The target is a gas vesicle protein from Streptomycetaceae, or possibly one domain of it: MHDPASPTPNSSEPTSTVSYGVAFETVGRVIAWYSREILAERRSPAPDTARMEQLIAEHRECMQDQARLEEAGGEEMAQLNARYAARLEELGSPGA

The starting antibody Fv, numbered sequentially along each chain, is: VH: QVQLVQSGAEVKKPGSSVKVSCKASGGYLSYFAISWVRQAPGQGLEWMGGIFVRSGTANYAQKFQGRVTITADESTSTAYMELSSLRSEDTAVYYCARVTTYGNFPTYFDVWGQGTMVTVSS VL: QSVLTQPPSVSGAPGQRVTISCTGGNSNTGALTFVHWYQQLPGAAPKLLIYGDGTRASGVPDRFSGSQSGTSASLAITGLQADDEADYYCQSIDSSSSLLFFGGGTQLTVL

Predicted complex (target, then binder):
């Protein structure tokens, strides 16, 4: 009776126990990527105005999403974390 | 709605120390930094230092290095700033502020305490 | 030393537009030099106004706007109101050292 140890998930994803801190940091890594790209574009000798405007718009959205986490319920928090984790992989940042 | 509530005003003699508290309520603290910013009468804002609450890592402005100690107690959601070897020039309002971070870098002050007046006089 | 320079004062009439500049900024890494803005009403603590690349804090009306390029940032206030009379500070960070620093502040007078 002292060993219903947590069964090892064999084919299922781990339970999505997404804490505020995990989601906050996941979104924060995407914000950091946009921050670096915007600053690099600003310092370019020939800035691409259209690219910079797109980066700024997406950066703003990410910062607003991070701020929203403080009032988010568990489901919204998990959805934001999953979306931003996927975004991070798209940006090529996970290997850093 | 997060609020930062600071301890009350203090009157100190030169050479002594002061410790000001900053308690957070209604929000998260653990994944943020807490900074201390002072403002002498009629003067601008001056950043003193800050602490990442979860890691306990503190950073100090060079001007205050060696005289200021910033700590945090995550379990009570409270940060502290202690300034030693007080001089009359340390007379100021001392603010705490919550700092939004991304990655390991603080960014901006999203919530401010009400301020604590510290007067240093003989 | 201050790395952000603001004019000491600006003024405008009700309904007009004013701008407050913030110039300088320093980053030894060349990253994360965004400029943020705070309003300090007389006798009050500062409050966040604009952050990041011009994002308004919650509750800040759209007549407040921020813009930034290189080492220069600007806060614009349109439709000026008496209640806008305050001190305004810009702030940035040195990402290599996690040091935060403020501009000297700008006193806005509404005539």
């Amino acid at each position: 009776m002292h060993d219903p140890a947590s069964p090892t998930p064999n084919s299922s994803e781990p339970t999505s126990t997404v804490s505020y801190g995990v989601a906050f940091e996941t979104v924060g890594r995407v914000i950091a990527w946009y921050s670096r790209e915007i600053l690099a574009e600003r310092r370019s000798p020939a800035p691409d105005t259209a690219r910079m405007e797109q980066l700024i718009a997406e950066h703003r959205e990410c910062m607003q999403d991070q701020a929203r986490l403080e009032e988010a319920g568990g489901e919204e928090m998990a959805q934001l974390n999953a979306r931003y984790a996927a975004r991070l992989e798209e940006l090529g940042s996970p290997g850093a | 709605q997060v609020q930062l509530v600071q301890s009350g005003a203090e009157v100190k003699k030169p050479g002594s120390s002061v410790k000001v508290s900053c308690k957070a309520s209604g929000g998260y603290l653990s994944y943020f930094a807490i900074s201390w910013v002072r403002q002498a009468p009629g003067q601008g804002l001056e950043w003193m230092g800050g602490i990442f609450v979860r890691s306990g890592t503190a950073n100090y402005a060079q001007k205050f290095q060696g005289r200021v100690t910033i700590t945090a107690d995550e379990s009570t959601s409270t940060a502290y700033m202690e300034l030693s070897s007080l001089r009359s020039e340390d007379t100021a309002v001392y603010y705490c502020a919550r700092v939004t971070t991304y990655g390991n870098f603080p960014t901006y002050f999203d919530v401010w305490g009400q301020g604590t007046m510290v007067t240093v006089s003989s | 030393q201050s790395v952000l320079t603001q004019p000491p004062s600006v003024s405008g009439a009700p309904g007009q537009r004013v701008t407050i500049s913030c110039t300088g900024g320093n980053s030894n890494t060349g990253a994360l030099t965004f400029v943020h803005w705070y309003q300090q009403l007389p006798g009050a603590a500062p409050k966040l106004l604009i952050y990041g690349d011009g994002t308004r804090a919650s509750g800040v009306p759209d007549r407040f706007s921020g813009s930034q390029s290189g080492t220069s940032a600007s806060l614009a206030i349109t439709g000026l109101q008496a209640d806008d009379e305050a001190d305004y500070y810009c702030q940035s960070i040195d990402s290599s050292s996690s040091l935060l620093f403020f501009g000297g502040g700008t006193q806005l007078t509404v005539l």

All structures and binding outcomes here are computed predictions, and none has been measured.

Carrying heavy arginine 98 to methionine, the first candidate is predicted to bind far more weakly than the starting design, our initial reference. Heavy Arg98, in CDR-H3, forms a salt bridge with target Glu70, and with methionine there the complex cannot be modelled reliably. Methionine keeps much of the length but none of the charge, which suggests that the charge pair matters.

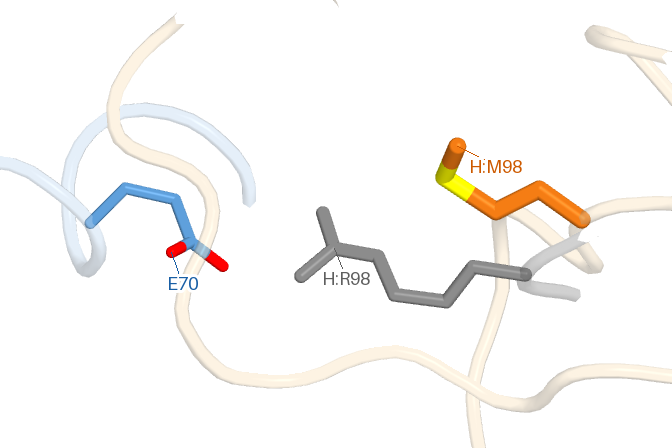
Heavy arginine 98 to methionine beside target Glu70, with the old side chain gray, the new one orange and the target blue. Here and below, any dashes link polar atoms that lie close in one sampled model; the text goes by what most predictions agree on, which may be fewer bonds.

Given heavy arginine 54 to phenylalanine, the candidate is expected to fall short of the reference in binding. This CDR-H2 arginine has no consistent contact with the target, and the placement of the phenylalanine version is uncertain, so contacts don't explain the loss.

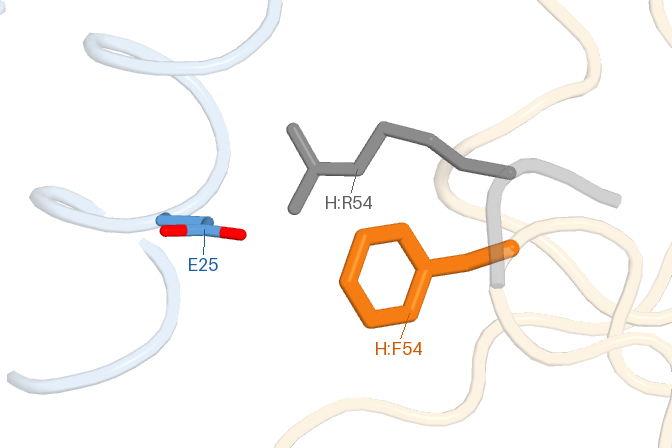
Heavy arginine 54 to phenylalanine, with target Glu25.

Grafting light phenylalanine 34 to tyrosine onto the reference greatly loosens its predicted grip. Light Phe34, in CDR-L1, nestles against target Ser35, Ile38, Leu39 and His59, while the tyrosine version yields no trustworthy arrangement. The extra hydroxyl may be too bulky or too polar for this partly greasy patch.

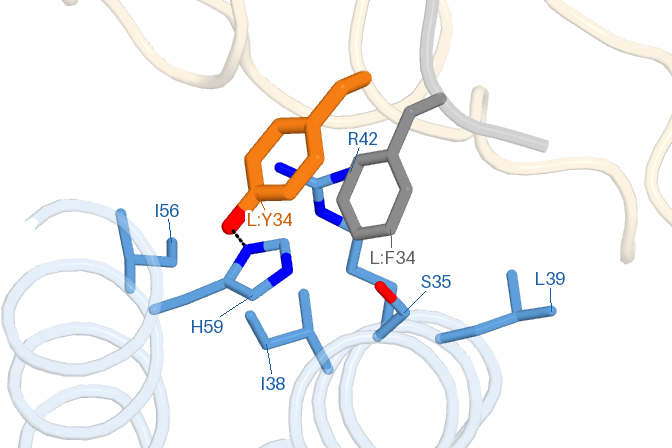
Light phenylalanine 34 to tyrosine among target Ser35, Ile38, Leu39 and His59.

With light threonine 55 changed to lysine, binding is expected to drop sharply relative to the reference. Light Thr55, in CDR-L2, rests against target Arg60. The lysine complex is too uncertain to read, but a long, positive side chain beside an arginine could well be repelled.

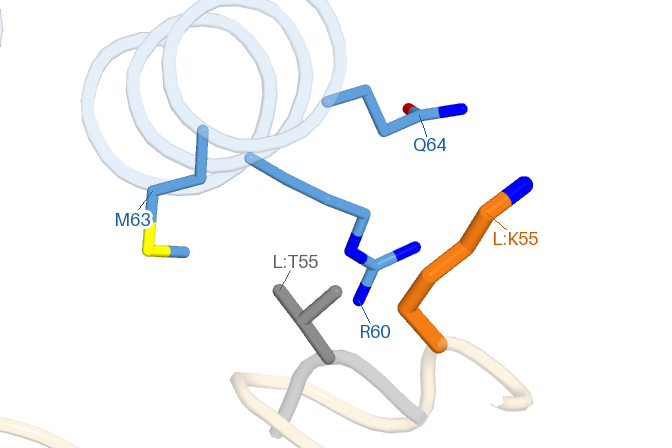
Light threonine 55 to lysine near target Arg60, Met63 and Gln64.

The affinity of the light threonine 33 to isoleucine candidate probably sinks below the reference. In CDR-L1, threonine only grazes target Leu39, whereas isoleucine leans on Leu39 and Arg42 and makes a backbone hydrogen bond to the latter. Light Asp53 also gains a backbone hydrogen bond to target Arg60. However, light Phe34 loses target Leu39, so the new contacts may come at the expense of a more useful one.

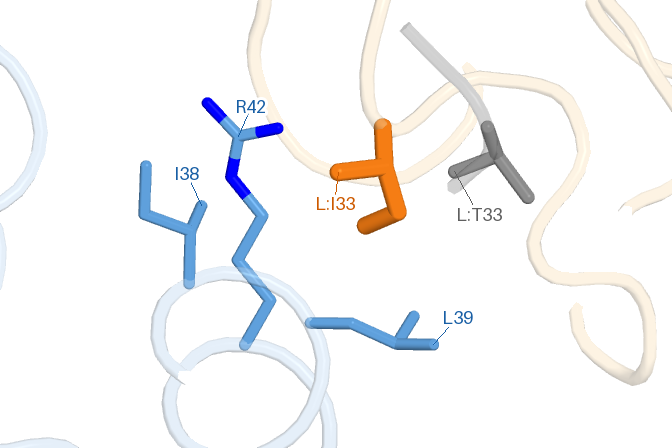
Light threonine 33 to isoleucine near target Ile38, Leu39 and Arg42, with the old binder overlaid on the new pose.

Carrying heavy threonine 100 to aspartate, the binder forms a weaker predicted interaction than the reference does. Both residues merely brush target Phe24 and Gln66 from CDR-H3. Nearby, heavy Tyr102 trades target Ile31 and Ala32 for Phe24, and heavy Phe105 picks up target Leu39. One possible cost is a negative charge left beside an aromatic ring with no positive partner.

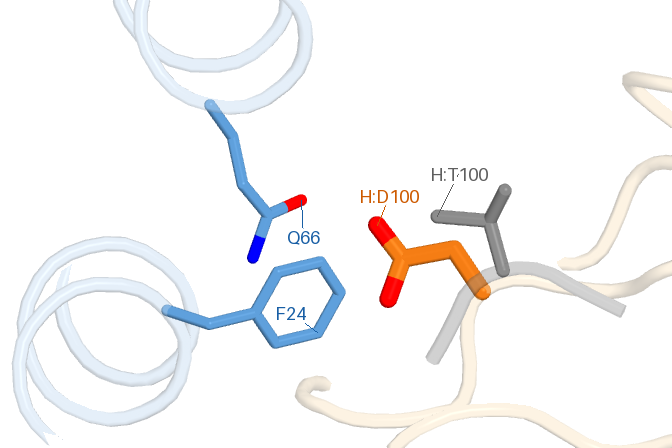
Heavy threonine 100 to aspartate, with target Phe24 and Gln66.

Given light threonine 55 to arginine, the candidate is expected to bind far less well than the reference. Threonine's contact with target Arg60 gives way to a complex with no dependable geometry. This echoes lysine and strengthens the inference that positive charge is unwelcome here.

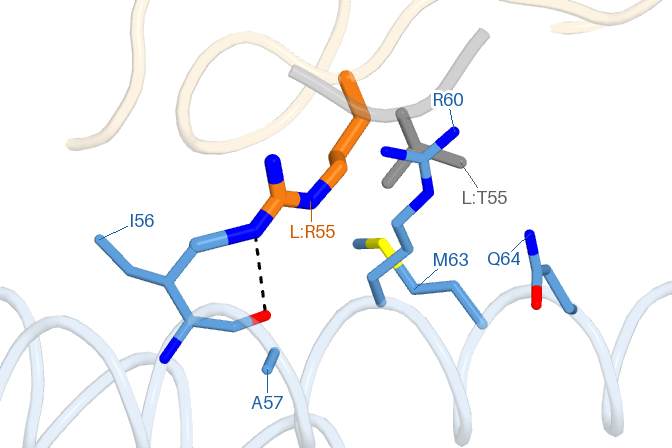
Light threonine 55 to arginine near target Ile56, Arg60, Met63 and Gln64.

Putting light phenylalanine 34 to glutamine into the reference loosens its modelled grip. Glutamine hydrogen bonds to target His59 but gives up the ring's packing against Ser35, Ile38, Leu39 and His59. Elsewhere, heavy Gln1 gains a hydrogen bond to target Glu71. These polar contacts apparently cannot replace the lost hydrophobic surface.

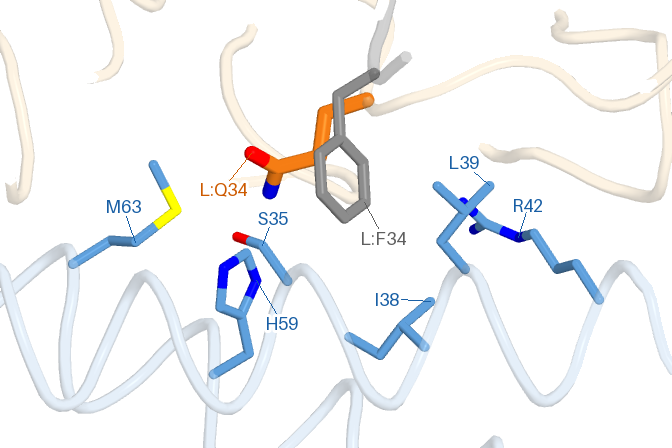
Light phenylalanine 34 to glutamine among target Ser35, Ile38, Leu39 and His59.

Once heavy tyrosine 28 becomes glycine, binding is expected to decrease relative to the reference. This CDR-H1 tyrosine lies against target Tyr20 and Glu70, with a backbone hydrogen bond to Glu70. Glycine keeps none of that, and heavy Tyr102 also loses target Ala32. Removing the ring probably costs packing and leaves the loop floppier.

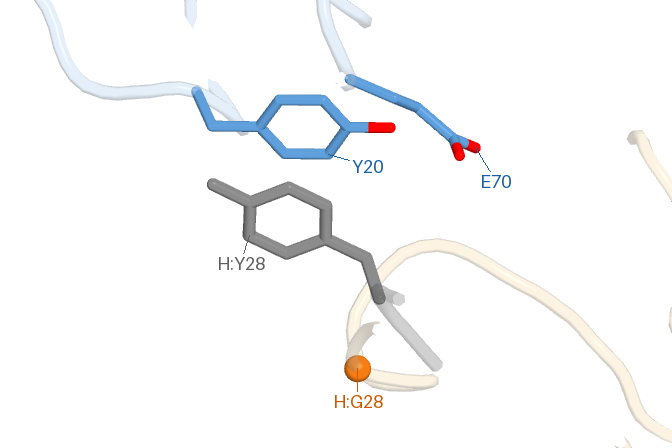
Heavy tyrosine 28 to glycine, with target Tyr20 and Glu70.

For light phenylalanine 34 to leucine, affinity probably falls below the reference. Leucine is hydrophobic too, but the model cannot settle on how this candidate meets the target. Taken with tyrosine and glutamine, it suggests that the patch around target Ile38 and Leu39 favors a flat, wholly nonpolar ring.

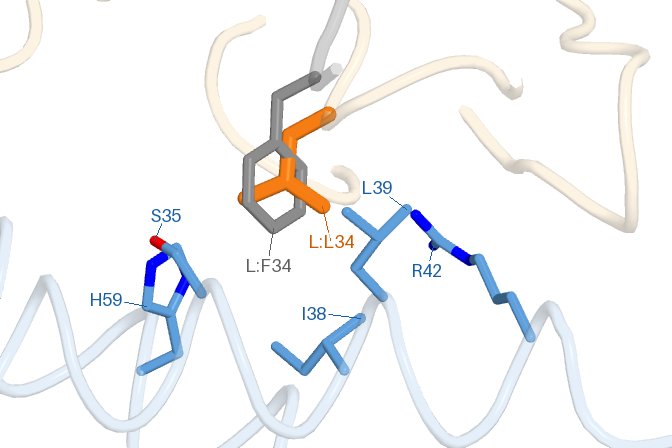
Light phenylalanine 34 to leucine among target Ser35, Ile38, Leu39 and His59.

Carrying light threonine 55 to phenylalanine, the binder is predicted to hold the target more weakly than the reference does. The ring keeps the contact with target Arg60 and adds Met63, but heavy Tyr28 loses its backbone hydrogen bond to target Glu70. Since phenylalanine is neutral, bulk may be a problem here as well as charge.

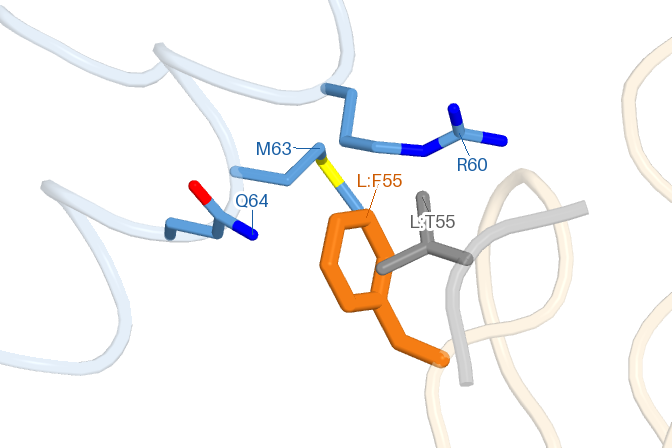
Light threonine 55 to phenylalanine near target Arg60, Met63 and Gln64.

Given heavy threonine 101 to serine, the candidate is expected to surpass the reference in binding. In CDR-H3, threonine makes a backbone hydrogen bond to target Gln66, while serine has no lasting contact. The binder repositions, with heavy Phe105 gaining target Leu39 and heavy Tyr102 leaving target Ile31 and Ala32. Dropping a methyl group may let the loop settle better, though the same gains and losses also appeared with heavy Asp100, so they don't explain the improvement alone. This candidate becomes the reference.

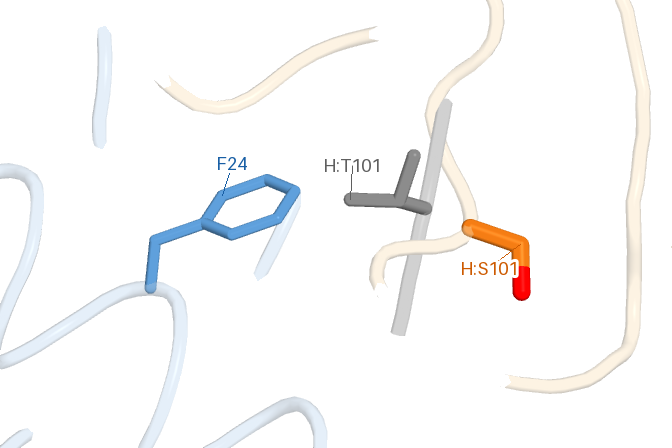
Heavy threonine 101 to serine, with target Phe24.

Grafting heavy threonine 100 to tryptophan onto the new reference leaves its predicted grip about the same. Threonine just skims target Phe24, whereas tryptophan presses against Phe24 and Gln66 and hydrogen bonds to Gln66. There is evidently room for a large ring, but the added contacts bring no clear benefit, and threonine stays.

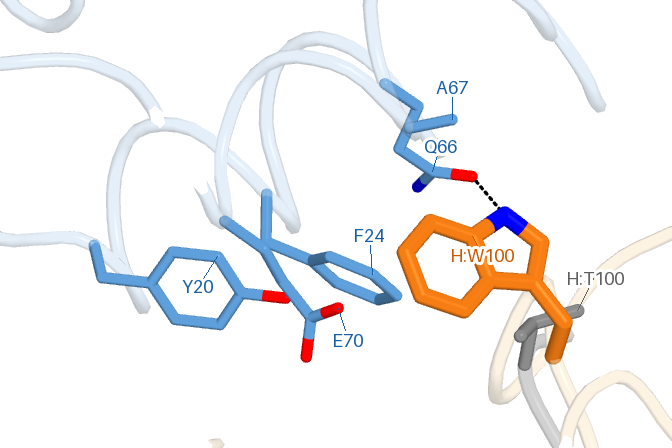
Heavy threonine 100 to tryptophan near target Tyr20, Phe24, Gln66 and Glu70.

With light glycine 52 changed to glutamine, binding is expected to decrease relative to the reference. This CDR-L2 glycine only just reaches target Met63, while glutamine sits against His59 and Met63. The binder moves: heavy Tyr102 gains target Ile31 and Met63, heavy Gln1 hydrogen bonds to target Glu71, and heavy Phe105 loses target Leu39. The added side chain may push the binder out of a better fit.

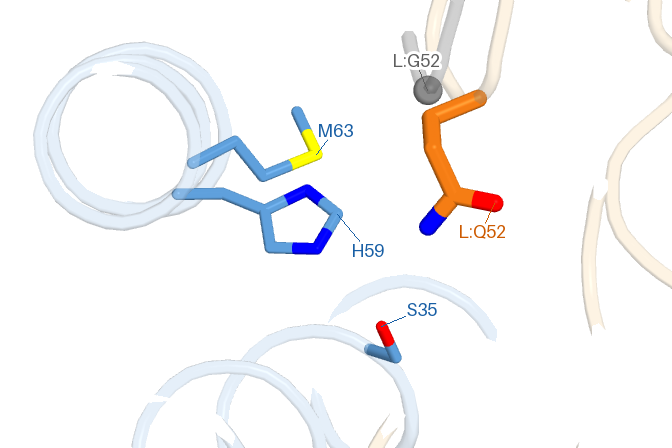
Light glycine 52 to glutamine near target Ser35, His59 and Met63.

The affinity of the light threonine 55 to asparagine candidate probably rises above the reference. Asparagine still rests on target Arg60 and now hydrogen bonds to it. Heavy Tyr102 also gains a contact with target Gly28, and light Thr33 a backbone hydrogen bond to target Arg42. Unlike lysine, arginine or phenylalanine, a compact, neutral amide seems well suited to pairing with Arg60. This is now the reference, with heavy Ser101 retained.

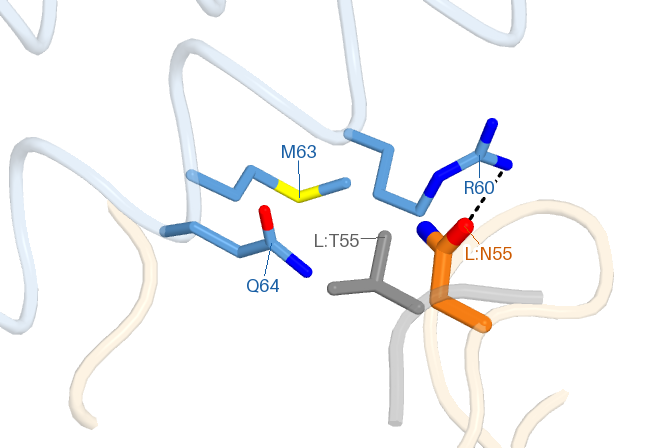
Light threonine 55 to asparagine near target Arg60, Met63 and Gln64.

Carrying heavy phenylalanine 52 to leucine, the binder forms a predicted interaction that roughly matches the reference. This CDR-H2 ring lies against target Met1, His2 and Asp3. Leucine holds none of them consistently, and the binder sits differently. That N-terminal stretch is a loop and may be too mobile to contribute much. Phenylalanine is kept.

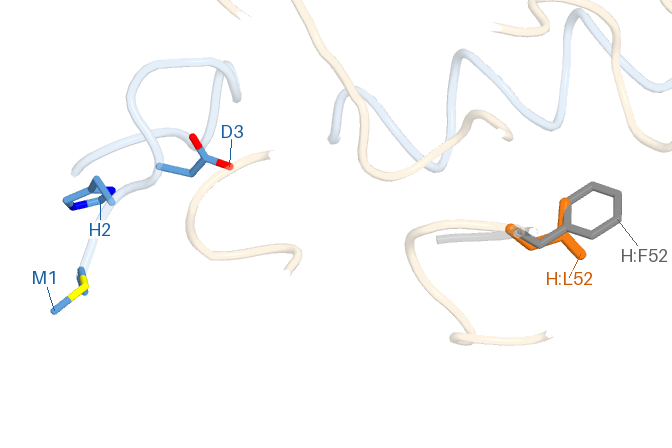
Heavy phenylalanine 52 to leucine, with target Met1, His2 and Asp3.

Given heavy phenylalanine 105 to isoleucine, the candidate is expected to bind less well than the reference. The CDR-H3 ring covers target Ser35 and Leu39, while isoleucine finds no regular partner. Heavy Pro106 loses target His59 and light Gln68 loses its packing against target Arg42, although light Asn55 gains a hydrogen bond to target Gln64. The shorter, branched side chain probably cannot reach the helix as the ring does.

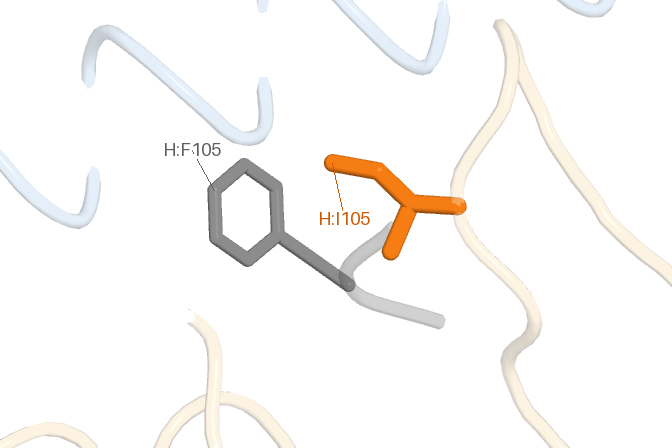
Heavy phenylalanine 105 to isoleucine, with the old binder overlaid on the new pose and no target residue near enough to draw.

Adding light glycine 54 to serine to the reference improves its predicted grip. Glycine makes no persistent contact from CDR-L2, and serine only lightly meets target Ile56 and Arg60. Heavy Phe105 gains a backbone hydrogen bond to target Ser35, while light Thr33 loses its bond to target Arg42 and light Asp53 leaves target Ile56. With so little direct contact, serine may help by steadying the loop. The change is kept.

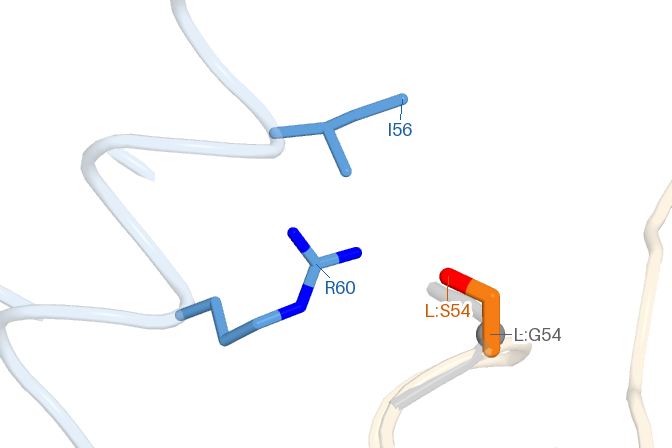
Light glycine 54 to serine, with target Ile56 and Arg60.

The best design combines heavy Ser101, light Ser54 and light Asn55, and is predicted to bind far better than the start: VH: QVQLVQSGAEVKKPGSSVKVSCKASGGYLSYFAISWVRQAPGQGLEWMGGIFVRSGTANYAQKFQGRVTITADESTSTAYMELSSLRSEDTAVYYCARVTSYGNFPTYFDVWGQGTMVTVSS VL: QSVLTQPPSVSGAPGQRVTISCTGGNSNTGALTFVHWYQQLPGAAPKLLIYGDSNRASGVPDRFSGSQSGTSASLAITGLQADDEADYYCQSIDSSSSLLFFGGGTQLTVL

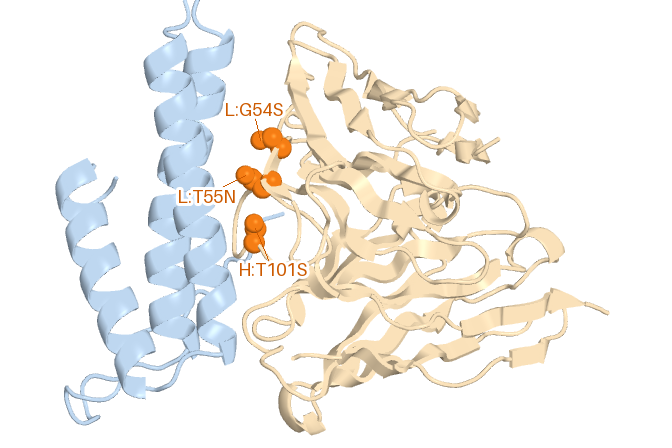
The whole final complex, with the target pale blue, the binder pale orange and the changed side chains as orange spheres.

For this target, the predictions favor aromatic rings against the helices. Keep phenylalanine at light 34 for target Ser35, Ile38, Leu39 and His59, and at heavy 105 for target Ser35 and Leu39. Heavy Tyr28 should stay against target Tyr20 and Glu70. Heavy Tyr31 and Phe32 also cover target Tyr20, and heavy Pro106 and light Tyr51 meet target Met63, though these positions are untested.

The favored polar pairings are heavy Arg98 with target Glu70, and a small, neutral hydrogen-bonding residue, asparagine, at light 55 for target Arg60. In the final model, target Arg42 also forms a salt bridge with light Asp53 and a hydrogen bond with light Gln68. Small residues do best at the loop positions in between: serine at heavy 101 and light 54, and glycine at light 52.

The predictions argue against positive or bulky side chains at light 55, even conservative swaps at light 34, aspartate at heavy 100, isoleucine at light 33 and phenylalanine at heavy 54. They also show little reward for contact alone, since neither a bigger ring at heavy 100 nor the hold of heavy Phe52 on the target's N-terminus makes a clear difference to modelled binding.